A minibinder for a plant Band 7 domain

The binder covers an exposed strand of a putative Band 7 domain-containing protein from Mesangiospermae, together with neighbouring strands and part of a helix. This surface offers backbone groups for hydrogen bonding, an aromatic patch in the middle and an arginine near each end. All structures and binding outcomes here come from computation, and none from experiment.

Target sequence: MGQVFGCVQVKQSKVAVRERFGKFDGVLQPGGHCVPWCFGYEVAGEVSLRVQQIWFKCEAKTKDNVFVNVTTSVQFRPSAEQVEDAFYKVKNTTHQIQAYVFSAIRASVAKLELDAVFEEKNGIAKAVQGDLEKAMSAYGYEMIETLIVDIMPDDSVKKAMNENAAAKEKLGTAHQRKPKEEL

Starting binder, 65 residues: NEFKYDPAQLQDLLKRAVERLWREDDDGFGDQVVPMEIDDDGRIYIEDPETREKLERIMEEIANQ

Predicted complex (target, then binder):
Amino acid sequence: MGQVFGCVQVKQSKVAVRERFGKFDGVLQPGGHCVPWCFGYEVAGEVSLRVQQIWFKCEAKTKDNVFVNVTTSVQFRPSAEQVEDAFYKVKNTTHQIQAYVFSAIRASVAKLELDAVFEEKNGIAKAVQGDLEKAMSAYGYEMIETLIVDIMPDDSVKKAMNENAAAKEKLGTAHQRKPKEEL
Amino acid sequence: NEFKYDPAQLQDLLKRAVERLWREDDDGFGDQVVPMEIDDDGRIYIEDPETREKLERIMEEIANQ
Repeated sequence: MGQVFGCVQVKQSKVAVRERFGKFDGVLQPGGHCVPWCFGYEVAGEVSLRVQQIWFKCEAKTKDNVFVNVTTSVQFRPSAEQVEDAFYKVKNTTHQIQAYVFSAIRASVAKLELDAVFEEKNGIAKAVQGDLEKAMSAYGYEMIETLIVDIMPDDSVKKAMNENAAAKEKLGTAHQRKPKEEL
Repeated sequence: NEFKYDPAQLQDLLKRAVERLWREDDDGFGDQVVPMEIDDDGRIYIEDPETREKLERIMEEIANQ
């Protein structure tokens, strides 16, 4: 309703998407603007230029059949030059990025033995970043950084592994089947 | 929709808070996703009010230890 009188203010961290008669008409940069409502102009919404970060927990299975939880951090932002694409083309940026991240992580982890996964985490991160850059640039987003923050075996697997090689002698009494085996 | 922390330690604090959030609200199954926006001042913006409240509580508990 603040746009009814044709003046809007766009805050420094954002840009506004202007429409005329329901169609894209331009991008309003930070600052004050006169947007004449009597000519059919309105602000359809705003796009934040802040860095966005998504934290993922991805459950994956190694080549030697060990379940691990991979914690990943992805940082990205809209390209200032492609705001139209970022506003109109992508409906659910998180879902888009999630699909590529989980697919790439599961594929990469499935090729590796557990010990190798820990050594290759930077390589996995670079592969995910490359896939995301290719996929998301068409939607007006810049991928800043992808990090594999942590790789943890499932708690029951970790406990059994920490009980070491002698844990092989705990014949048939291991009760931890989480997360895949319970309920 | 926002709360603020020391930018120098923000990523480590977030890592610990997100992992605790997943443990408390999840029985350990499945994939999890937490989207947010972060500015240069260390302010954190989370759109889902329920997630924001839970994460803010957890981060305050960790920061006050």

The binder lays its second strand, residues 31 to 38, antiparallel to the target's strand. Binder Gln32, Val34, Met36 and Ile38 pair through their backbones with target Lys57, Trp55, Gln53 and Val51, respectively, while the binder's first helix closes over the Trp55 side chain. Each step makes replacements in the working design, meaning the best binder so far, and is judged against it.

Step 1. K15M, E19L and D31F are together predicted to be neutral, and are not kept. Binder Met15 rests against target Trp55 and Val149, as the lysine does. Leu19 removes a negative charge beside target Asp150 and touches both that residue and Thr71. Binder Phe31, however, gives up the aspartate's hold on the target: a salt bridge to Arg106, packing against Phe102 and a hydrogen bond to the Glu59 backbone. A gain on the helix may cancel a loss on the strand.

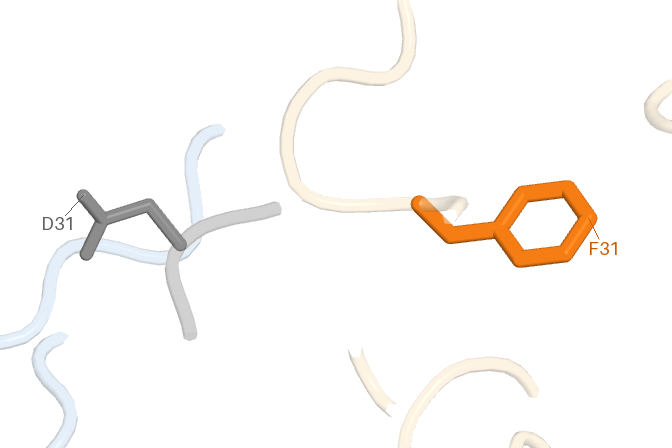
D31F, with the old binder laid onto the new pose; close-ups show old side chains in gray, new ones in orange and target residues in blue, though none is near enough to draw here. Dashes in these pictures mark polar contacts in a single prediction; the text goes by what most predictions agree on, which may be fewer bonds.

Step 2. With W22E, F29M and V33T, predicted binding is much weaker. No reliable complex emerges, so any explanation rests on the old contacts. Binder Trp22 lies against target Trp55, Phe56, Lys57 and Thr71, and binder Val33 against target Phe56 and Gln98, while loop residue 29 has no lasting partner. Putting a carboxylate and a hydroxyl next to those aromatic rings is probably costly.

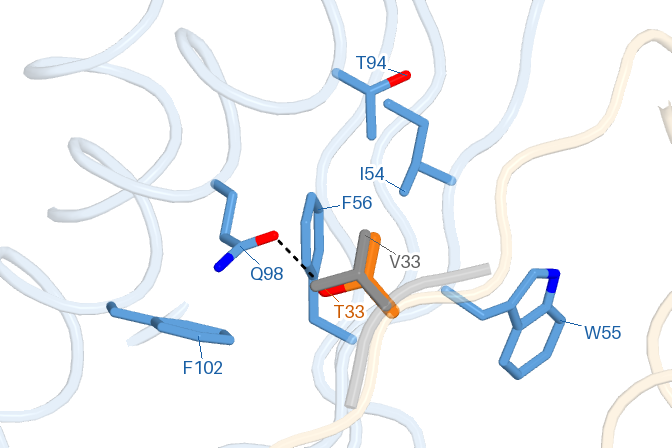
V33T among target Ile54, Phe56, Thr94 and Gln98.

Step 3. L14G, K15L and V33I are expected to reduce affinity sharply, and the binder can no longer be placed with confidence. Binder Leu14 and Lys15 normally help cover target Trp55. Glycine is my first suspect, since it removes that cover at position 14 and tends to loosen a helix, but the extra bulk at 33, beside target Phe56, may also matter.

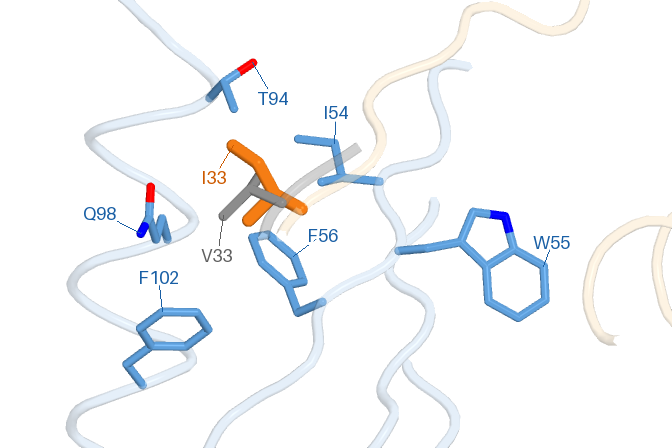
V33I beside target Ile54, Phe56 and Gln98.

Step 4. With K15E, F29G and I38L, the modelled interface improves, and all three enter the working design. The contacts change too little to say why. Binder Glu15 still lies on target Trp55 and Val149, and Leu38 keeps the backbone bond to target Val51 and the packing against Gln53. In the binder's loop, Gly29 just grazes target Glu59; shedding an unengaged phenyl ring may let the loop settle.

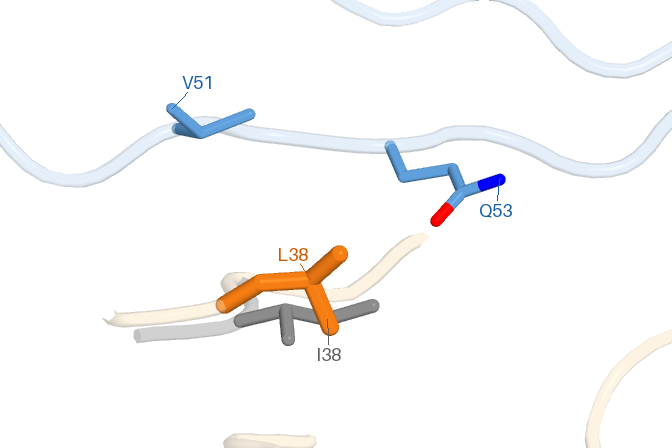
I38L with target Val51 and Gln53.

Step 5. D31G, V33Y and P35A leave predicted binding about the same, so the working design stands. Binder Gly31 loses the aspartate's bonds to target Arg106 and Glu59 and only brushes Lys57 and Phe102. The larger Tyr33 keeps target Phe56 and trades Gln98 for Ile54 and Thr94, while Ala35 retains target Ile54 but loses Thr94. The tyrosine's reach may compensate for its two trimmed neighbours.

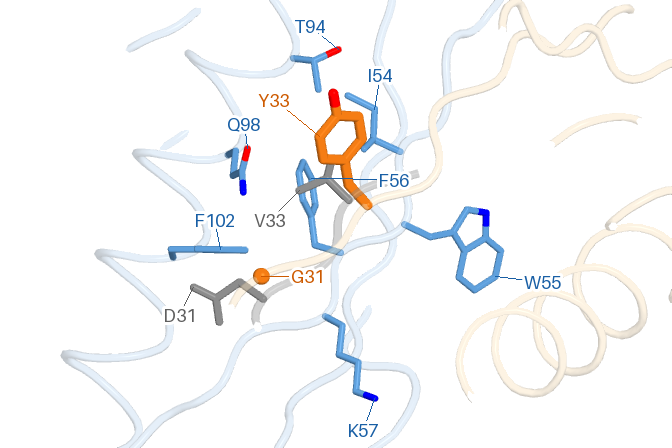
V33Y and D31G with target Ile54, Phe56, Lys57, Thr94 and Phe102.

Step 6. The reversions G29F and L38I give a design that is inferior by the score. Binder Ile38 makes the same contacts as leucine, but position 29 loses its light touch on target Glu59, and binder Pro35 comes away from target Thr94. Since Glu15 is still present, the earlier gain seems to depend on Gly29, Leu38 or both, and both stay.

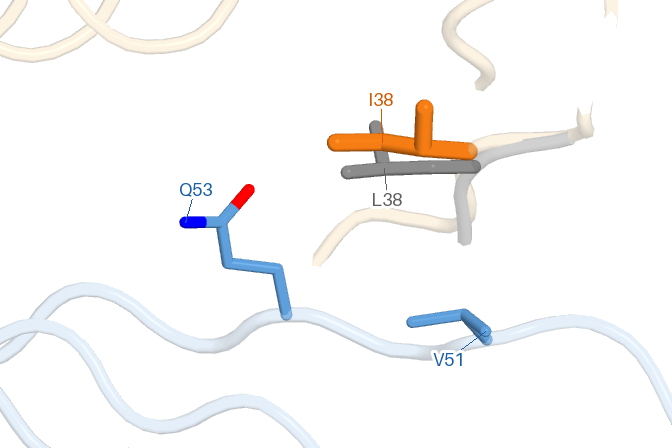
L38I with target Val51 and Gln53.

Step 7. D27N, G28P and A63L are predicted to be neutral and are left behind. Binder positions 27 and 28 lie in the loop and 63 in the second helix. None engages the target steadily before or after, which fits the lack of effect.

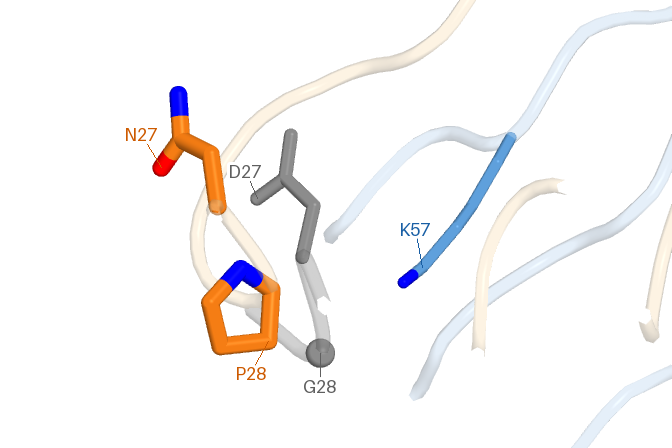
G28P and D27N near target Lys57.

Step 8. V18A, E19Y, Q32D and M36R are predicted to be strongly deleterious, leaving no trustworthy bound arrangement. In the working design, binder Val18 and Met36 both press against target Trp55, with Met36 also touching Gln53, and binder Gln32 lies along target Lys57. Shrinking one nonpolar neighbour of the indole and charging another plausibly spoils its enclosure, although the four replacements cannot be separated.

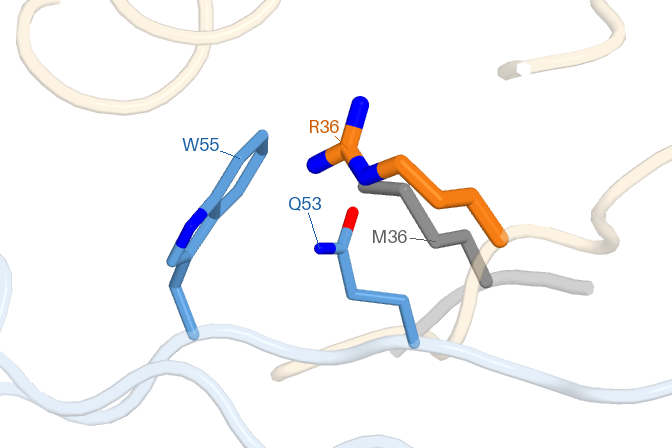
M36R beside target Gln53 and Trp55.

Step 9. With G30S, Q32R, P35S and Y45P, the modelled interface deteriorates badly and the binder's position becomes uncertain. Binder Gly30 and Gln32 sit by target Lys57, where an arginine would bring like charges together. Ser35 would offer less nonpolar surface to target Ile54. Proline at 45 removes a tyrosine that lies against and hydrogen-bonds to target Arg50, and may also distort the binder's third strand.

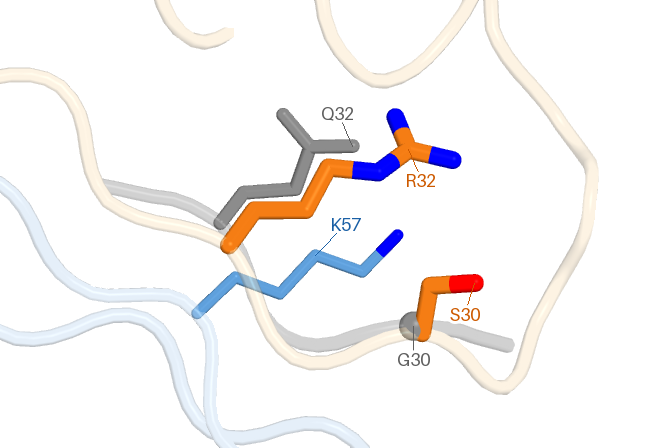
Q32R and G30S beside target Lys57.

Step 10. L14G and G29R make predicted binding far weaker, again without a dependable complex. Both variants carrying Gly14 have now fared badly, which strengthens the inference that the leucine matters, through its contact with target Trp55 or its support of the helix. Still, arginine replaces a flexible binder glycine near target Glu59 and could share the blame.

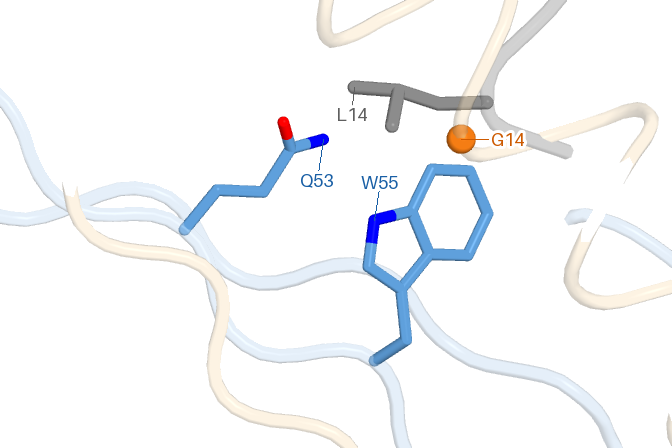
L14G with target Gln53 and Trp55.

Step 11. E19Q and W22F are expected to enhance affinity, and both join the working design. Binder Gln19 removes the negative charge near target Asp150 and settles against Val149. Phe22 reaches the same target residues as the tryptophan, namely Trp55, Phe56, Lys57 and Thr71, so a smaller aromatic ring appears sufficient. Binder Gln32 also gains a further hydrogen bond to target Lys57. Relief of repulsion, a better ring fit or both could account for the gain.

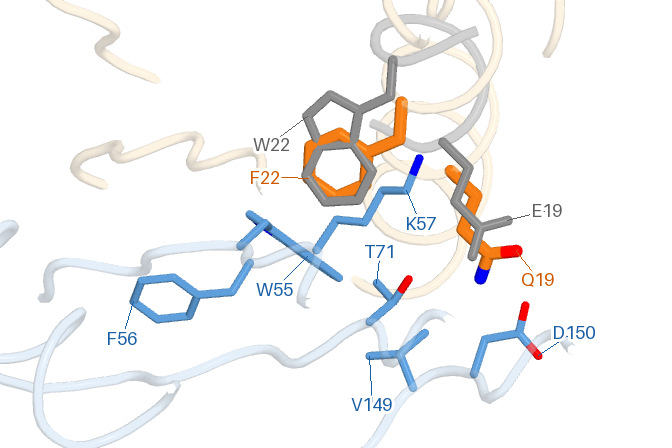
W22F and E19Q with target Trp55, Phe56, Lys57, Thr71, Val149 and Asp150.

Step 12. The Q32D and M36F variant is far inferior by the score, and its placement is unreliable. Aspartate might seem a good partner for target Lys57, but it is shorter than glutamine and generally less comfortable in a strand. Phenylalanine is nonpolar, yet may be too rigid for the space methionine occupies against target Gln53 and Trp55. Either could disturb the central backbone pairing.

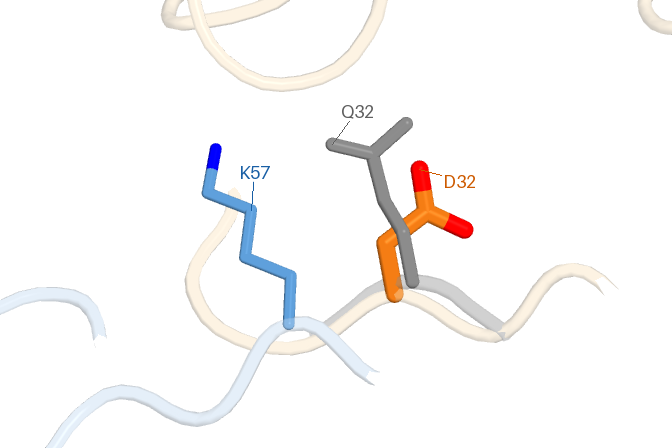
Q32D beside target Lys57.

Step 13. D6P, D12P, D31E and A63L are predicted to be beneficial, and all four are carried forward. Only position 31 contacts the target steadily. The longer glutamate keeps the salt bridge to target Arg106 and the contact with Phe102 but drops the hydrogen bond to the Glu59 backbone, which now pairs with the backbone of binder Gly30. That extension of the strand pairing may explain the gain, though the other replacements could help through the binder's fold or its reduced negative charge.

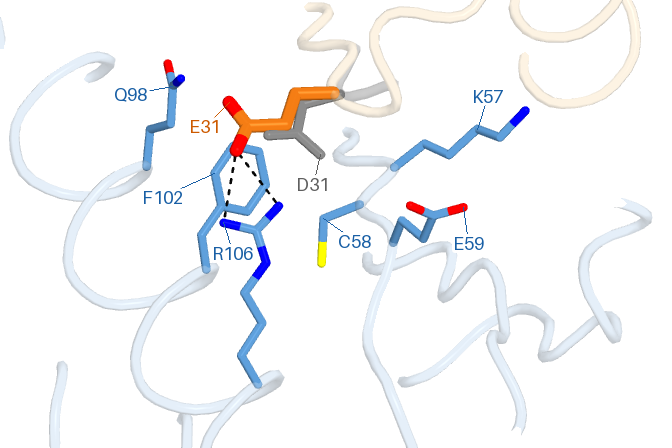
D31E with target Glu59, Phe102 and Arg106.

Step 14. With E31Y and E37H, predicted binding is much weaker. Binder Tyr31 lies against target Cys58 and Phe102 but forfeits the salt bridge to Arg106. At the strand's other end, binder His37 keeps only target Gln52, losing the hydrogen bond to Ser48 and the salt bridge to Arg50. Binder Asp39 picks up that arginine, apparently without making up for the loss of both glutamates.

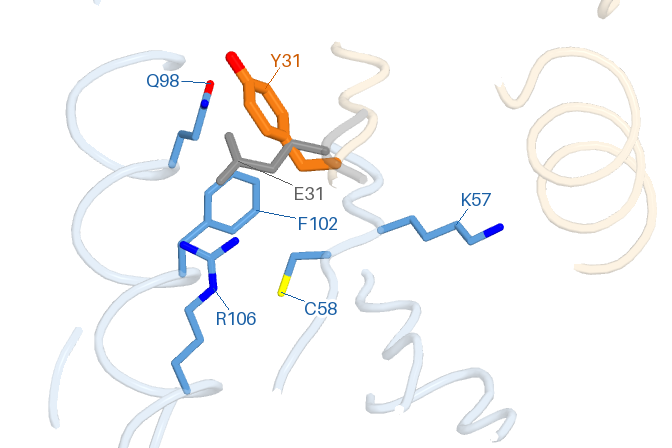
E31Y with target Cys58, Phe102 and Arg106.

Step 15. D26P, E53R and E60D are expected to leave affinity essentially unchanged, and are not adopted. Binder Pro26 loses the aspartate's salt bridge to target Lys57, while binder positions 53 and 60, in the second helix, have no steady target partner. Elsewhere, binder Asp39 gains a salt bridge to target Arg50 and binder Pro35 slips off target Ile54. The loop's salt bridge may be minor, or its loss may be offset.

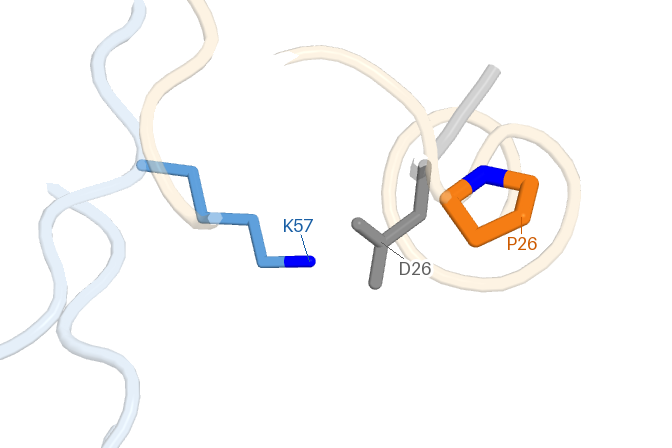
D26P near target Lys57.

Step 16. L14Y, F22M and Y45R are predicted to be highly deleterious, and yield no convincing complex. The first two alter the cover over target Trp55, adding a bulky, partly polar ring at binder position 14 and removing the ring at 22. The third puts a positive charge where the binder's tyrosine leans on target Arg50. Any of these could be responsible.

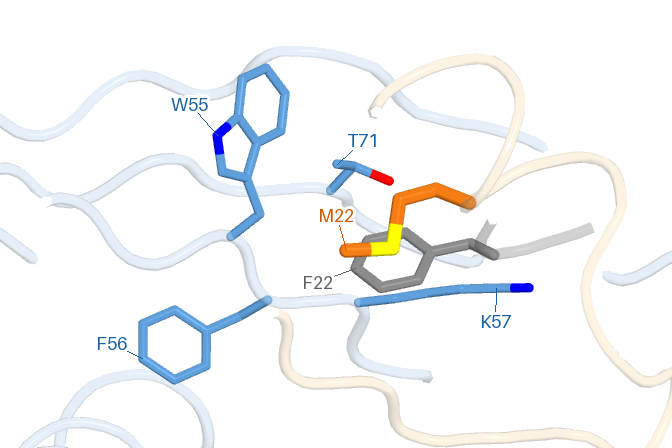
F22M with target Trp55, Phe56, Lys57 and Thr71.

Step 17. With E31F, V33F, L38M and Y45Q, the modelled interface deteriorates severely, and no binding mode is well defined. Binder Phe31 cannot form the salt bridge to target Arg106, and Gln45 lacks the ring that meets target Arg50. The others alter packing against target Phe56 and Gln53. Phe31 and an aromatic residue at 33 each appear in an earlier neutral variant, so the damage may come from the combination or from positions 38 and 45.

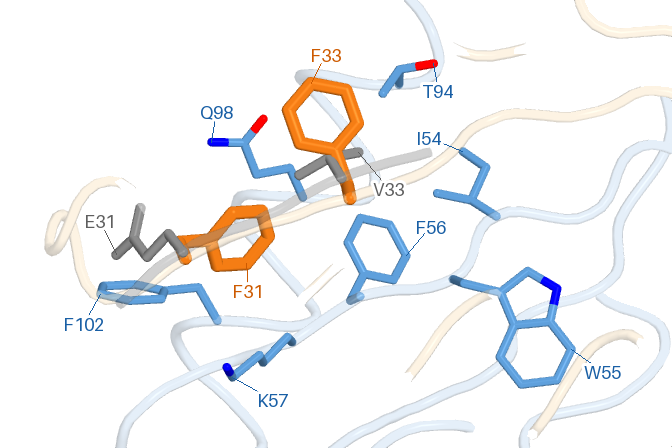
V33F and E31F with target Phe56, Gln98, Phe102 and Arg106.

Step 18. E15K, E31Y, L38W and Y45D are expected to reduce affinity, and the working design is retained. Binder Lys15 keeps its position's contacts, while Trp38 preserves the backbone pairing and adds packing against target Val51 and a hydrogen bond to Gln53. Against this, Tyr31 again exchanges the salt bridge to target Arg106 for contact with Cys58, and Asp45 fails to hold target Arg50 despite its opposite charge. The losses seem to outweigh the additions.

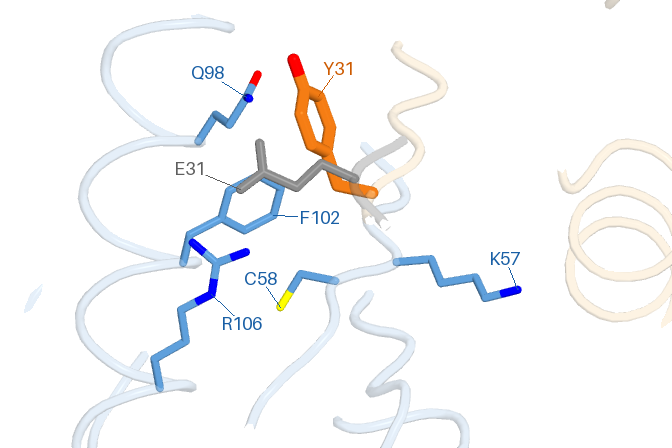
E31Y beside target Lys57, Cys58, Phe102 and Arg106.

The best design overall is the one from step 13, with predicted binding far stronger than at the start and a confidently modelled interface. It carries D6P, D12P, K15E, E19Q, W22F, F29G, D31E, I38L and A63L.

Final sequence: NEFKYPPAQLQPLLERAVQRLFREDDDGGGEQVVPMELDDDGRIYIEDPETREKLERIMEEILNQ

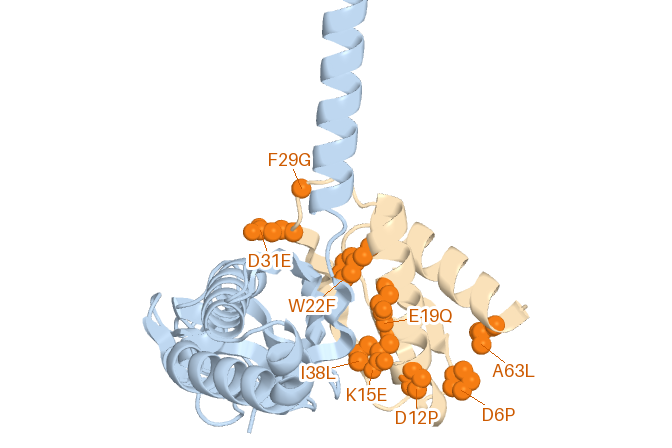
The final complex, with the target in pale blue, the binder in pale orange and side chains that differ from the start as orange spheres.

The predictions favor a binder whose residues 30 to 38 pair with the target backbone from Glu59 to Val51, and whose Leu14, Val18, Met36 and aromatic residue 22 surround target Trp55. Along the binder's strand, they favor Gln32 beside target Lys57, Val33 against Phe56, and glutamates at 31 and 37 facing target Arg106 and Arg50, with binder Tyr45 also supporting the latter. The acid at 31 can be lost without net cost in some combinations. Uncharged Gln19 with Phe22, and Gly29 with Leu38, belong to favorable sets, though no single replacement is isolated. On the same grouped evidence, the predictions argue against glycine at binder position 14, a nonaromatic residue at 22, charge at 32, arginine or phenylalanine at 36, replacing Tyr45, and removing both of the strand's glutamates at once.